A nanobody against a phage DNA ligase adenylation domain

The binder covers a largely helical surface of an NAD-dependent DNA ligase adenylation domain-containing protein from Caudoviricetes. The surface takes in a polar stretch of the N-terminal helix, a loop with a nearby hydrophobic patch, and the C-terminal helix. All structures and binding outcomes here are computed predictions, not experimental measurements.

Target sequence: MTPLQELNHRERQVLVHAYLYYKLNKNLVGDNLYDHFSFDLDRLIKKYPEDFKKSVFYKDFHGFNPSSGYYLNYDQPWVRDRAFWLLKVT

Starting nanobody: QVQLQESGGGLVQAGGSLRLSCAASGTSFIILYSGWYRQAPGKERELVASITAGGSTKYADSVKGRFTISRDNAKNTVYLQMNSLKPEDTAVYYCAVVADGFSDEGFPKRYWGQGTQVTVSS

Predicted complex (target, then binder):
Amino acid sequence: MTPLQELNHRERQVLVHAYLYYKLNKNLVGDNLYDHFSFDLDRLIKKYPEDFKKSVFYKDFHGFNPSSGYYLNYDQPWVRDRAFWLLKVT
Amino acid sequence: QVQLQESGGGLVQAGGSLRLSCAASGTSFIILYSGWYRQAPGKERELVASITAGGSTKYADSVKGRFTISRDNAKNTVYLQMNSLKPEDTAVYYCAVVADGFSDEGFPKRYWGQGTQVTVSS
Repeated sequence: MTPLQELNHRERQVLVHAYLYYKLNKNLVGDNLYDHFSFDLDRLIKKYPEDFKKSVFYKDFHGFNPSSGYYLNYDQPWVRDRAFWLLKVT
Repeated sequence: QVQLQESGGGLVQAGGSLRLSCAASGTSFIILYSGWYRQAPGKERELVASITAGGSTKYADSVKGRFTISRDNAKNTVYLQMNSLKPEDTAVYYCAVVADGFSDEGFPKRYWGQGTQVTVSS
């Protein structure tokens, strides 16, 4: 995967699991795996800042703090749809 | 991208035990959920037991106290230990996982095994 593809992938992951955790009070993957997704995204942003600026969710992750996702703009229709699909199939 | 290999089914007398295994393989993936489902003739497929990546488990009421789901993350394998088997447990048992792979663009997929027959005789 290219750096841009990895960034887009992790951005989607973090938003969906943040929705599950903060909006729905569900902890599907557990704190350890969520932290892995979040800190790996932070690593990618710092390593590939030009690709980050081109990423699909750049505005949602500008100024990203990987320690907490409470403030993220996870309450979007596509995030909700994916989160509910995960709840349905899990 | 993810292939499931089930084993452990067969014929067993009532009161006996079986252990089902489902090994997941493929290129770089993270399992978010693993489950065992079963389908008896003329019935719909039902959830038997599941375990999430966070460790949360669920069991059908009909198997609580008799069946145990577990996993070995190092082997990407989920197990179903089935004790005190009854003729009513006779079914094809299916492994299912929900996994997130690198090439999925953040779209996890559900994968199904081929099924393994469990027959419990009186």

Residues are numbered sequentially along each chain, without an antibody numbering scheme. Substitutions are always in the binder, and each variant is made from and compared with the current lead, initially the starting nanobody.

Ala53→Ser, in CDR2, is predicted to bind far more weakly than the current lead. Ala53 rests against target Val29, whereas the serine variant has no reliable pose. A hydroxyl is probably a poor match for this nonpolar neighbour.

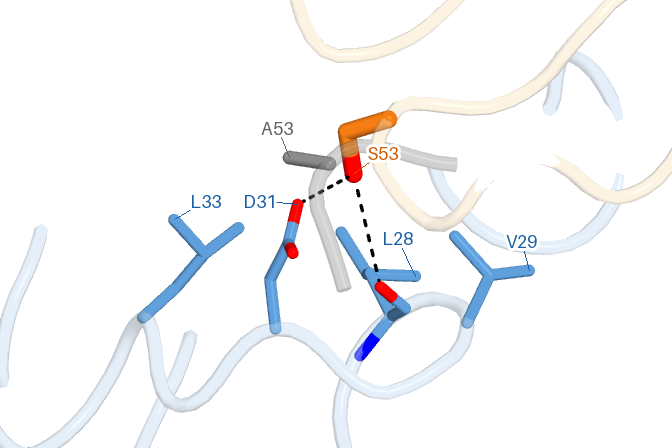
Ala53→Ser near target Leu28, Val29 and Leu33, with the old side chain gray, the new one orange and target residues blue. Each close-up shows one of several predicted models, with close polar atoms joined by dashes; the text counts only contacts that most of the models share.

For the variant combining Thr52→Met in CDR2 with Gly101→Ile and Phe107→Tyr in CDR3, binding probably deteriorates sharply. In the lead, Thr52 lies against target Leu28 and hydrogen-bonds to its backbone, Gly101 grazes target His9, and Phe107 leans on target Arg82. The variant cannot be placed with confidence, and no single substitution can be blamed.

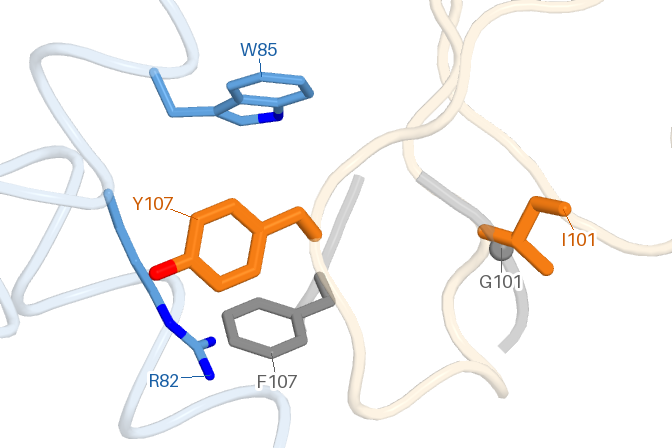
Phe107→Tyr and Gly101→Ile, with target Arg82 and Trp85.

Gly101→Ile alone strengthens predicted binding, and the variant becomes the current lead. Like the glycine, the isoleucine only brushes target His9, but neighbouring binder Phe102 gains contact with target Arg10. A branched residue in place of flexible glycine may help by restraining CDR3.

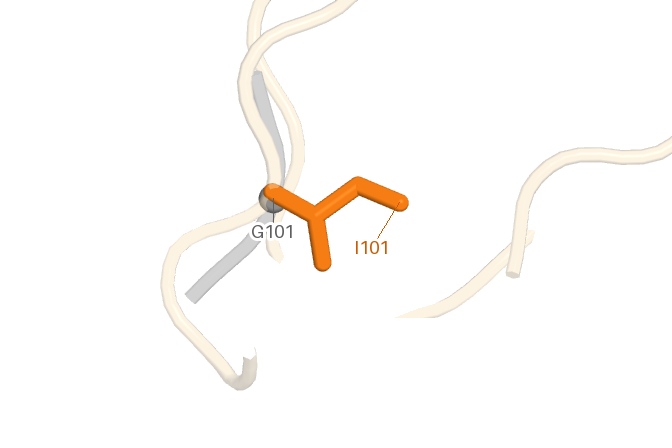
Gly101→Ile, with no target residue close enough to be drawn.

The Thr52→Met variant is expected to associate much less readily than the current lead. Thr52 sits against target Leu28, and with methionine no dependable pose emerges. The longer side chain may be hard to accommodate in this version of the binder, though the contacts do not show why.

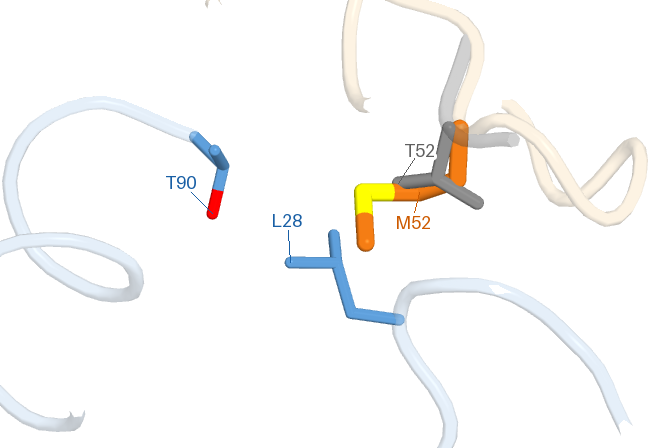
Thr52→Met laid onto the earlier design's pose, with target Leu28 and Thr90.

The Asp104→Tyr variant, changed in CDR3, should bind less tightly than the current lead. Asp104 scarcely reaches target Met1, while the tyrosine settles against target Gln5. The added contact does not explain the decline; losing a negative charge near an arginine-bearing helix is one possible cause.

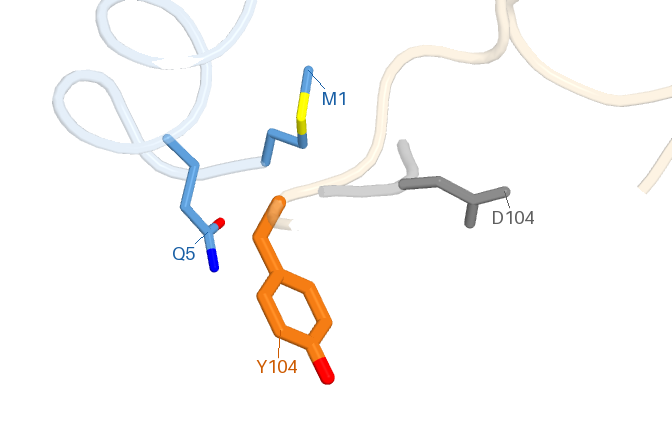
Asp104→Tyr with the old binder laid onto the new pose, beside target Met1 and Gln5.

According to the model, Tyr33→Val in CDR1, Gly54→Asn in CDR2 and Pro108→Arg in CDR3 together likely diminish binding greatly. In the lead, Tyr33 meets target Thr90, Gly54 shares a backbone hydrogen bond with target Leu28, and Pro108 rests on target Leu86. The variant has no convincing pose, which could reflect lost packing, altered loop shape or both.

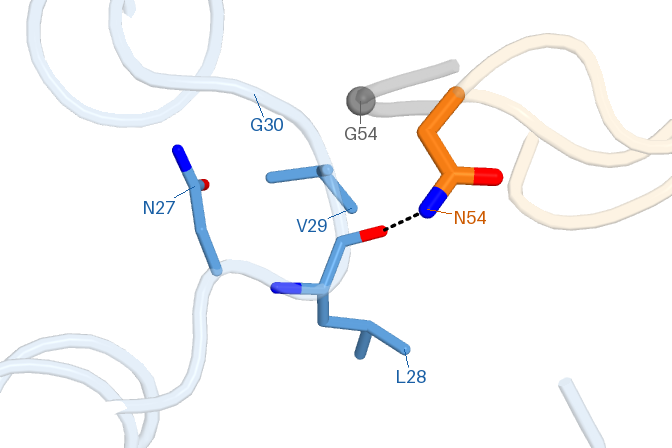
Gly54→Asn beside target Asn27, Leu28, Val29 and Gly30.

Phe102→Tyr, Ser103→Arg and Phe107→Tyr, all in CDR3, give far weaker predicted binding than the current lead. Phe102 had been touching target Met1, His9 and Arg10, Ser103 skimming Met1, and Phe107 lying on Arg82. The variant finds no settled position. It adds two hydroxyls and a positive charge near basic target residues, but their effects cannot be separated.

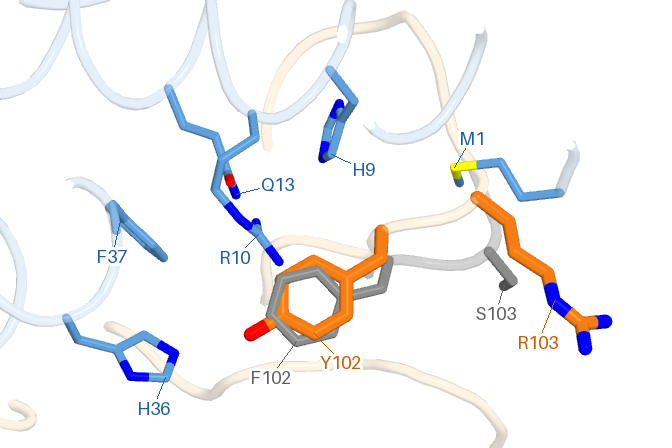
Phe102→Tyr and Ser103→Arg, with target Met1, His9, Arg10 and Gln13.

With Ile30→Lys in CDR1, binding probably deteriorates severely. Ile30 covers the hydrophobic pair Leu33 and Phe37 on the target, and the lysine variant yields no trustworthy pose. Bringing a charge onto this oily patch is likely to be costly.

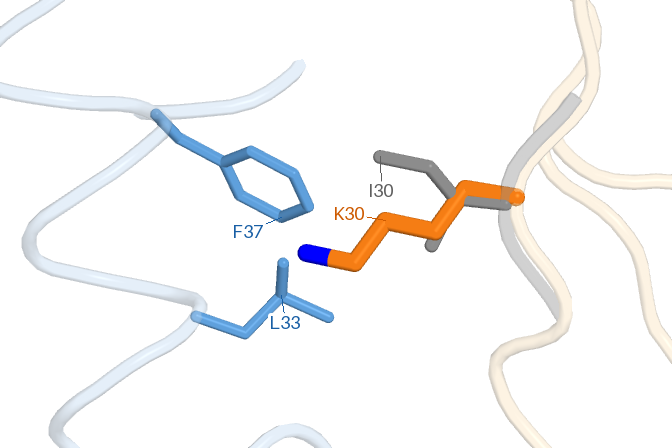
Ile30→Lys laid onto the earlier design's pose, with target Leu33 and Phe37.

Thr52→Ile and Lys58→Glu in CDR2, with Gly106→Asp in CDR3, greatly weaken predicted binding. Thr52 contacts target Leu28 in the lead, while Lys58 is at the fringe of target Thr90 and Gly106 at the fringe of target His9 and Arg12. With no reliable pose for the variant, the loss of a hydroxyl cannot be told apart from the two charge changes.

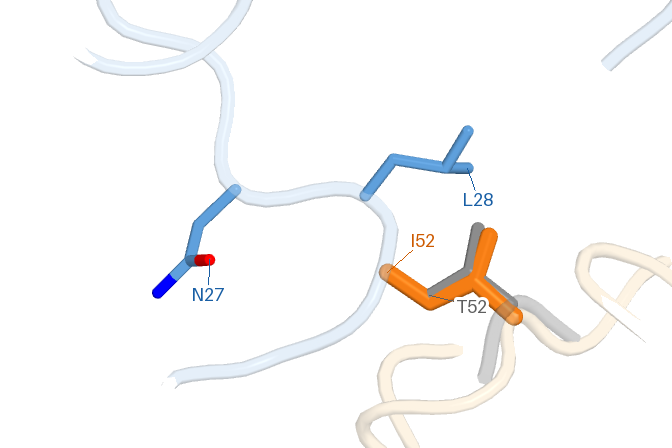
Thr52→Ile laid onto the earlier design's pose, with target Asn27 and Leu28.

The variant carrying Ala53→Ser, Phe102→Tyr and Phe107→Leu is expected to associate far less readily than the current lead. The original residues meet the target at Val29, around Met1, His9 and Arg10, and at Arg82, respectively; the variant cannot be confidently placed. Ser53 was already damaging alone, so this says little about the other two.

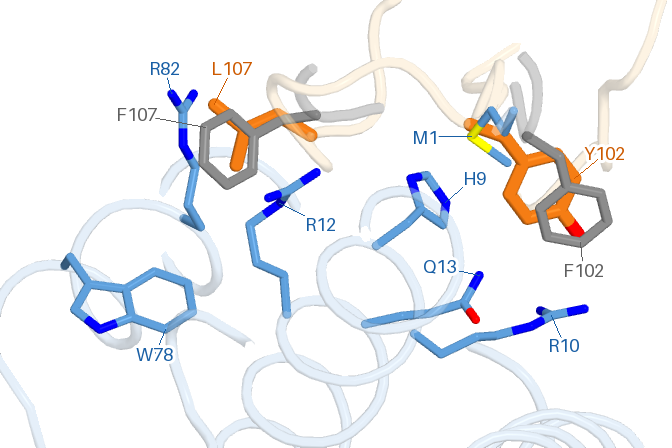
Phe102→Tyr and Phe107→Leu laid onto the earlier design's pose, with target Met1, His9, Arg10 and Arg82.

The variant with only Phe102→Tyr should bind much less tightly than the current lead. The ring leaves target Met1 and Arg10 for Arg12 and Gln13, staying against His9 and adding a hydrogen bond to it that involves backbone. Binder Arg110 also gains a hydrogen bond to the backbone of target Val89. The hydroxyl seems to favor a different loop arrangement, for which these new bonds do not compensate.

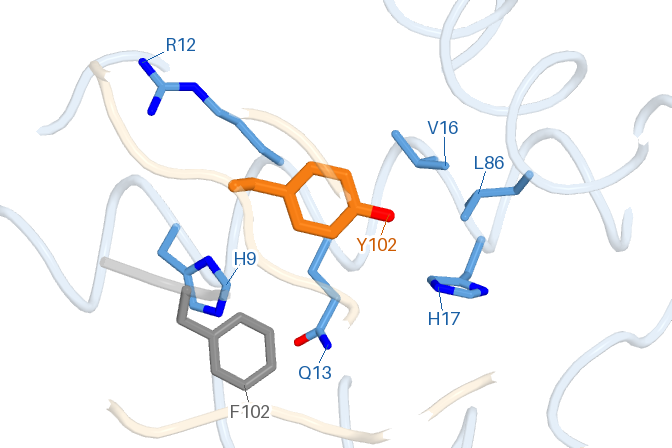
Phe102→Tyr with the old binder laid onto the new pose, beside target His9, Arg12 and Gln13.

The model suggests that Gly54→Ser diminishes binding. Serine keeps the backbone hydrogen bond with target Leu28 and adds side-chain bonds to the backbones of target Asn27 and Leu28. These contacts do not explain the loss, but the CDR2 turn may prefer a shape that glycine adopts most easily.

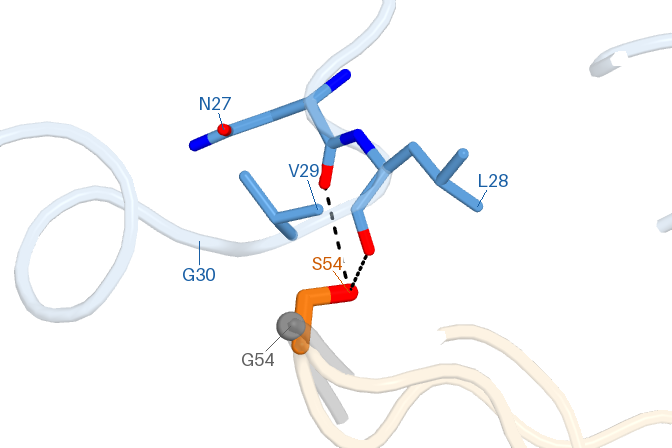
Gly54→Ser beside target Asn27, Leu28, Val29 and Gly30.

Gly106→Tyr is predicted to bind more strongly than the current lead and replaces it. Where glycine only skirted target His9 and Arg12, tyrosine lies across target Arg12, Gln13, Val16 and His17 and hydrogen-bonds to His17. A large ring with a polar tip appears to suit this partly polar helix face. The gain comes even though binder Ile30 loses contact with target Leu33, and binder Phe102 with target Arg10.

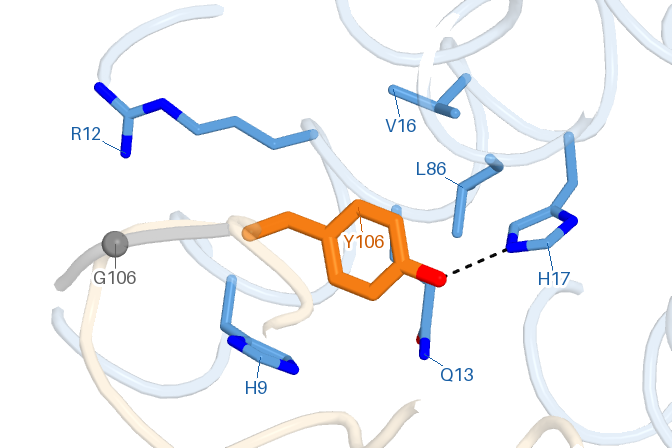
Gly106→Tyr with the old binder laid onto the new pose, beside target Arg12, Gln13, Val16 and His17.

For the Ala53→Leu variant, binding probably declines. Leucine reaches target Phe37 instead of Val29, while binder Thr52 picks up Val29 and loses the backbone hydrogen bond it makes to target Leu28 in this lead. The extra bulk seems to displace CDR2. Together with the serine result, this suggests that position 53 is best kept both small and nonpolar.

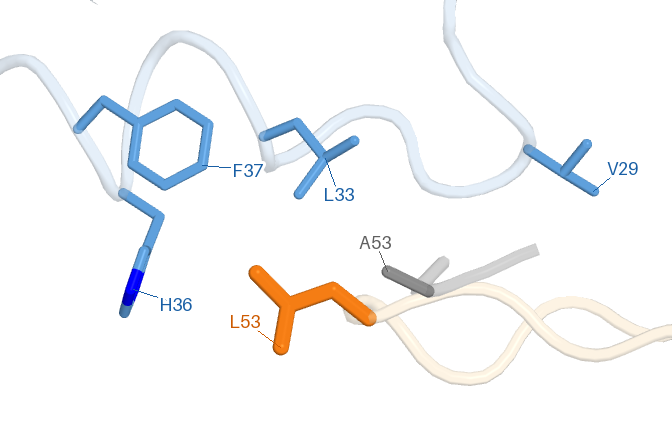
Ala53→Leu with target Val29, Leu33 and Phe37.

Tyr33→Leu, Gly54→Met and, in CDR3, Arg110→Tyr together weaken predicted binding by a wide margin. Leu33 of the binder keeps the contact with target Thr90, and Tyr110 keeps those with target Trp85 and Val89. Met54 presses on target Val29, which glycine only brushed. Binder Phe102 regains target Arg10, but Thr52 again loses its hydrogen bond to target Leu28. Crowding at CDR2 is plausible, though no substitution is isolated.

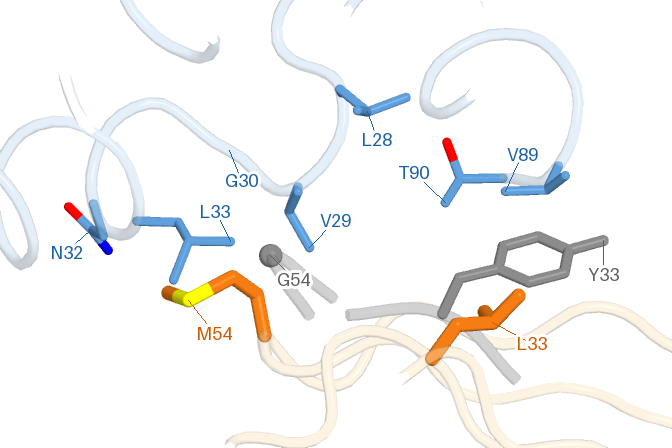
Gly54→Met and Tyr33→Leu, with target Leu28, Val29, Val89 and Thr90.

The variant with Thr52→Met, Phe102→Leu and Ser103→Gly is expected to associate more readily than the current lead, and takes its place. Met52 gives up the hydrogen bond to target Leu28 but spans Leu28 and Thr90. Leu102 retains target Met1 and releases His9, while Gly103 preserves the backbone hydrogen bond to His9. Binder Asp100 loses its bond to target Gln13. The credit cannot be divided, but since Met52 fared badly in an earlier lead, its effect seems to depend on the CDR3 that accompanies it.

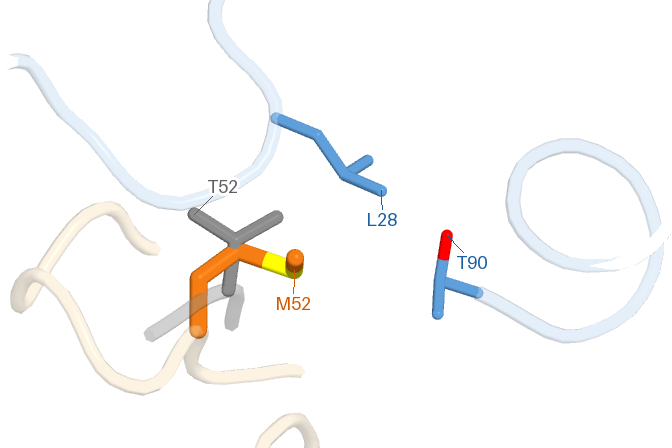
Thr52→Met with target Leu28 and Thr90.

The Pro108→Tyr variant should bind less tightly than the current lead. Proline rests on target Leu86 and makes a backbone hydrogen bond with Trp85. Tyrosine contacts target His17, Trp85 and Leu86 and hydrogen-bonds to Gln13, His17 and Arg82, but the pose shifts. Despite some gains elsewhere, binder Tyr106 comes away from target His9, Arg12 and Gln13, suggesting that the two tyrosines compete for one site.

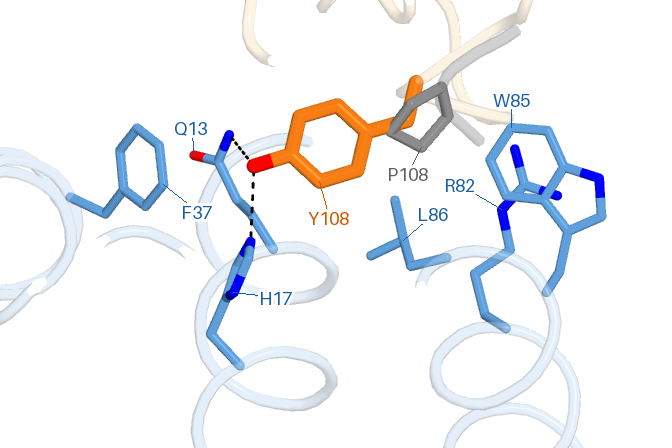
Pro108→Tyr with target Gln13, His17, Trp85 and Leu86.

From what the model says, Tyr106→Gly likely diminishes binding greatly. The packing along the target helix from His9 to His17 shrinks to a glancing touch on His9, and the hydrogen bonds to His17 and Arg82 disappear. Binder Leu102, Glu105 and Pro108 also lose contacts, with target Met1, Arg12 and Trp85 respectively. Gains at binder Ala53, Val98 and Asp100 do not make up for this, so Tyr106 appears to anchor the surrounding loop.

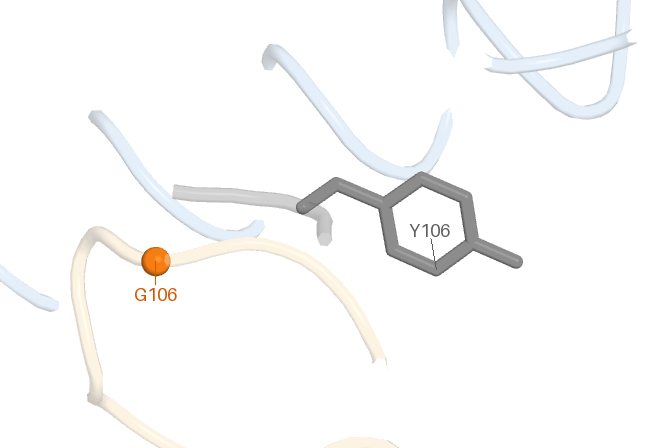
Tyr106→Gly with the old binder laid onto the new pose and no target residue close enough to be drawn.

The best design overall carries Thr52→Met, Gly101→Ile, Phe102→Leu, Ser103→Gly and Gly106→Tyr. It is predicted to bind far better than the starting nanobody, with a confidently modelled interface.

Final nanobody: QVQLQESGGGLVQAGGSLRLSCAASGTSFIILYSGWYRQAPGKERELVASIMAGGSTKYADSVKGRFTISRDNAKNTVYLQMNSLKPEDTAVYYCAVVADILGDEYFPKRYWGQGTQVTVSS

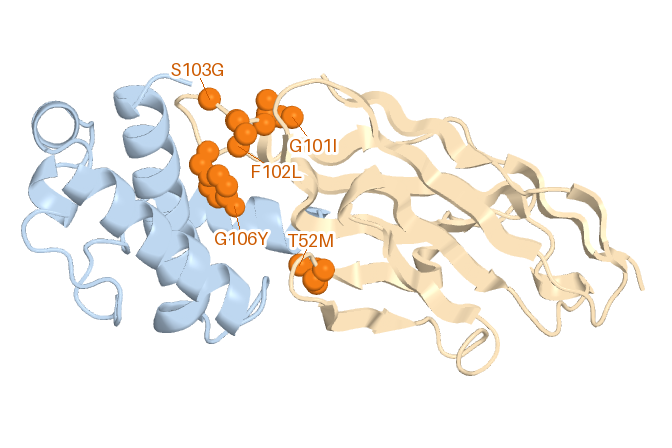
The whole final complex, with the target pale blue, the binder pale orange and side chains that differ from the start as orange spheres.

The predictions favor a binder whose CDR3 grips both terminal helices of the target. The clearest preference is for Tyr106, lying along the target from His9 to His17 and hydrogen-bonding to His17. Acidic side chains suit the same helix: binder Asp104 and Glu105 form salt bridges with target Arg12, and Asp100 hydrogen-bonds to target His9. Ile101 is favored over glycine, perhaps for loop shape, and a nonpolar residue at 102 covers target Met1. At the target's C-terminal end, binder Phe107 lies on Arg82 and Trp85, compact Pro108 on Leu86, Val98 and Arg110 on Val89, and Tyr33 on Thr90. Met52 spans target Leu28 and Thr90, but is favored only in the company of the CDR3 changes.

The predictions argue against a positive charge at binder position 30, added polarity or bulk at 53, replacing Gly54, and tyrosine at 102, 104 or 108. Several disfavored variants add hydrogen bonds or packing, so a new contact is best judged by whether it leaves the neighbouring loops in place.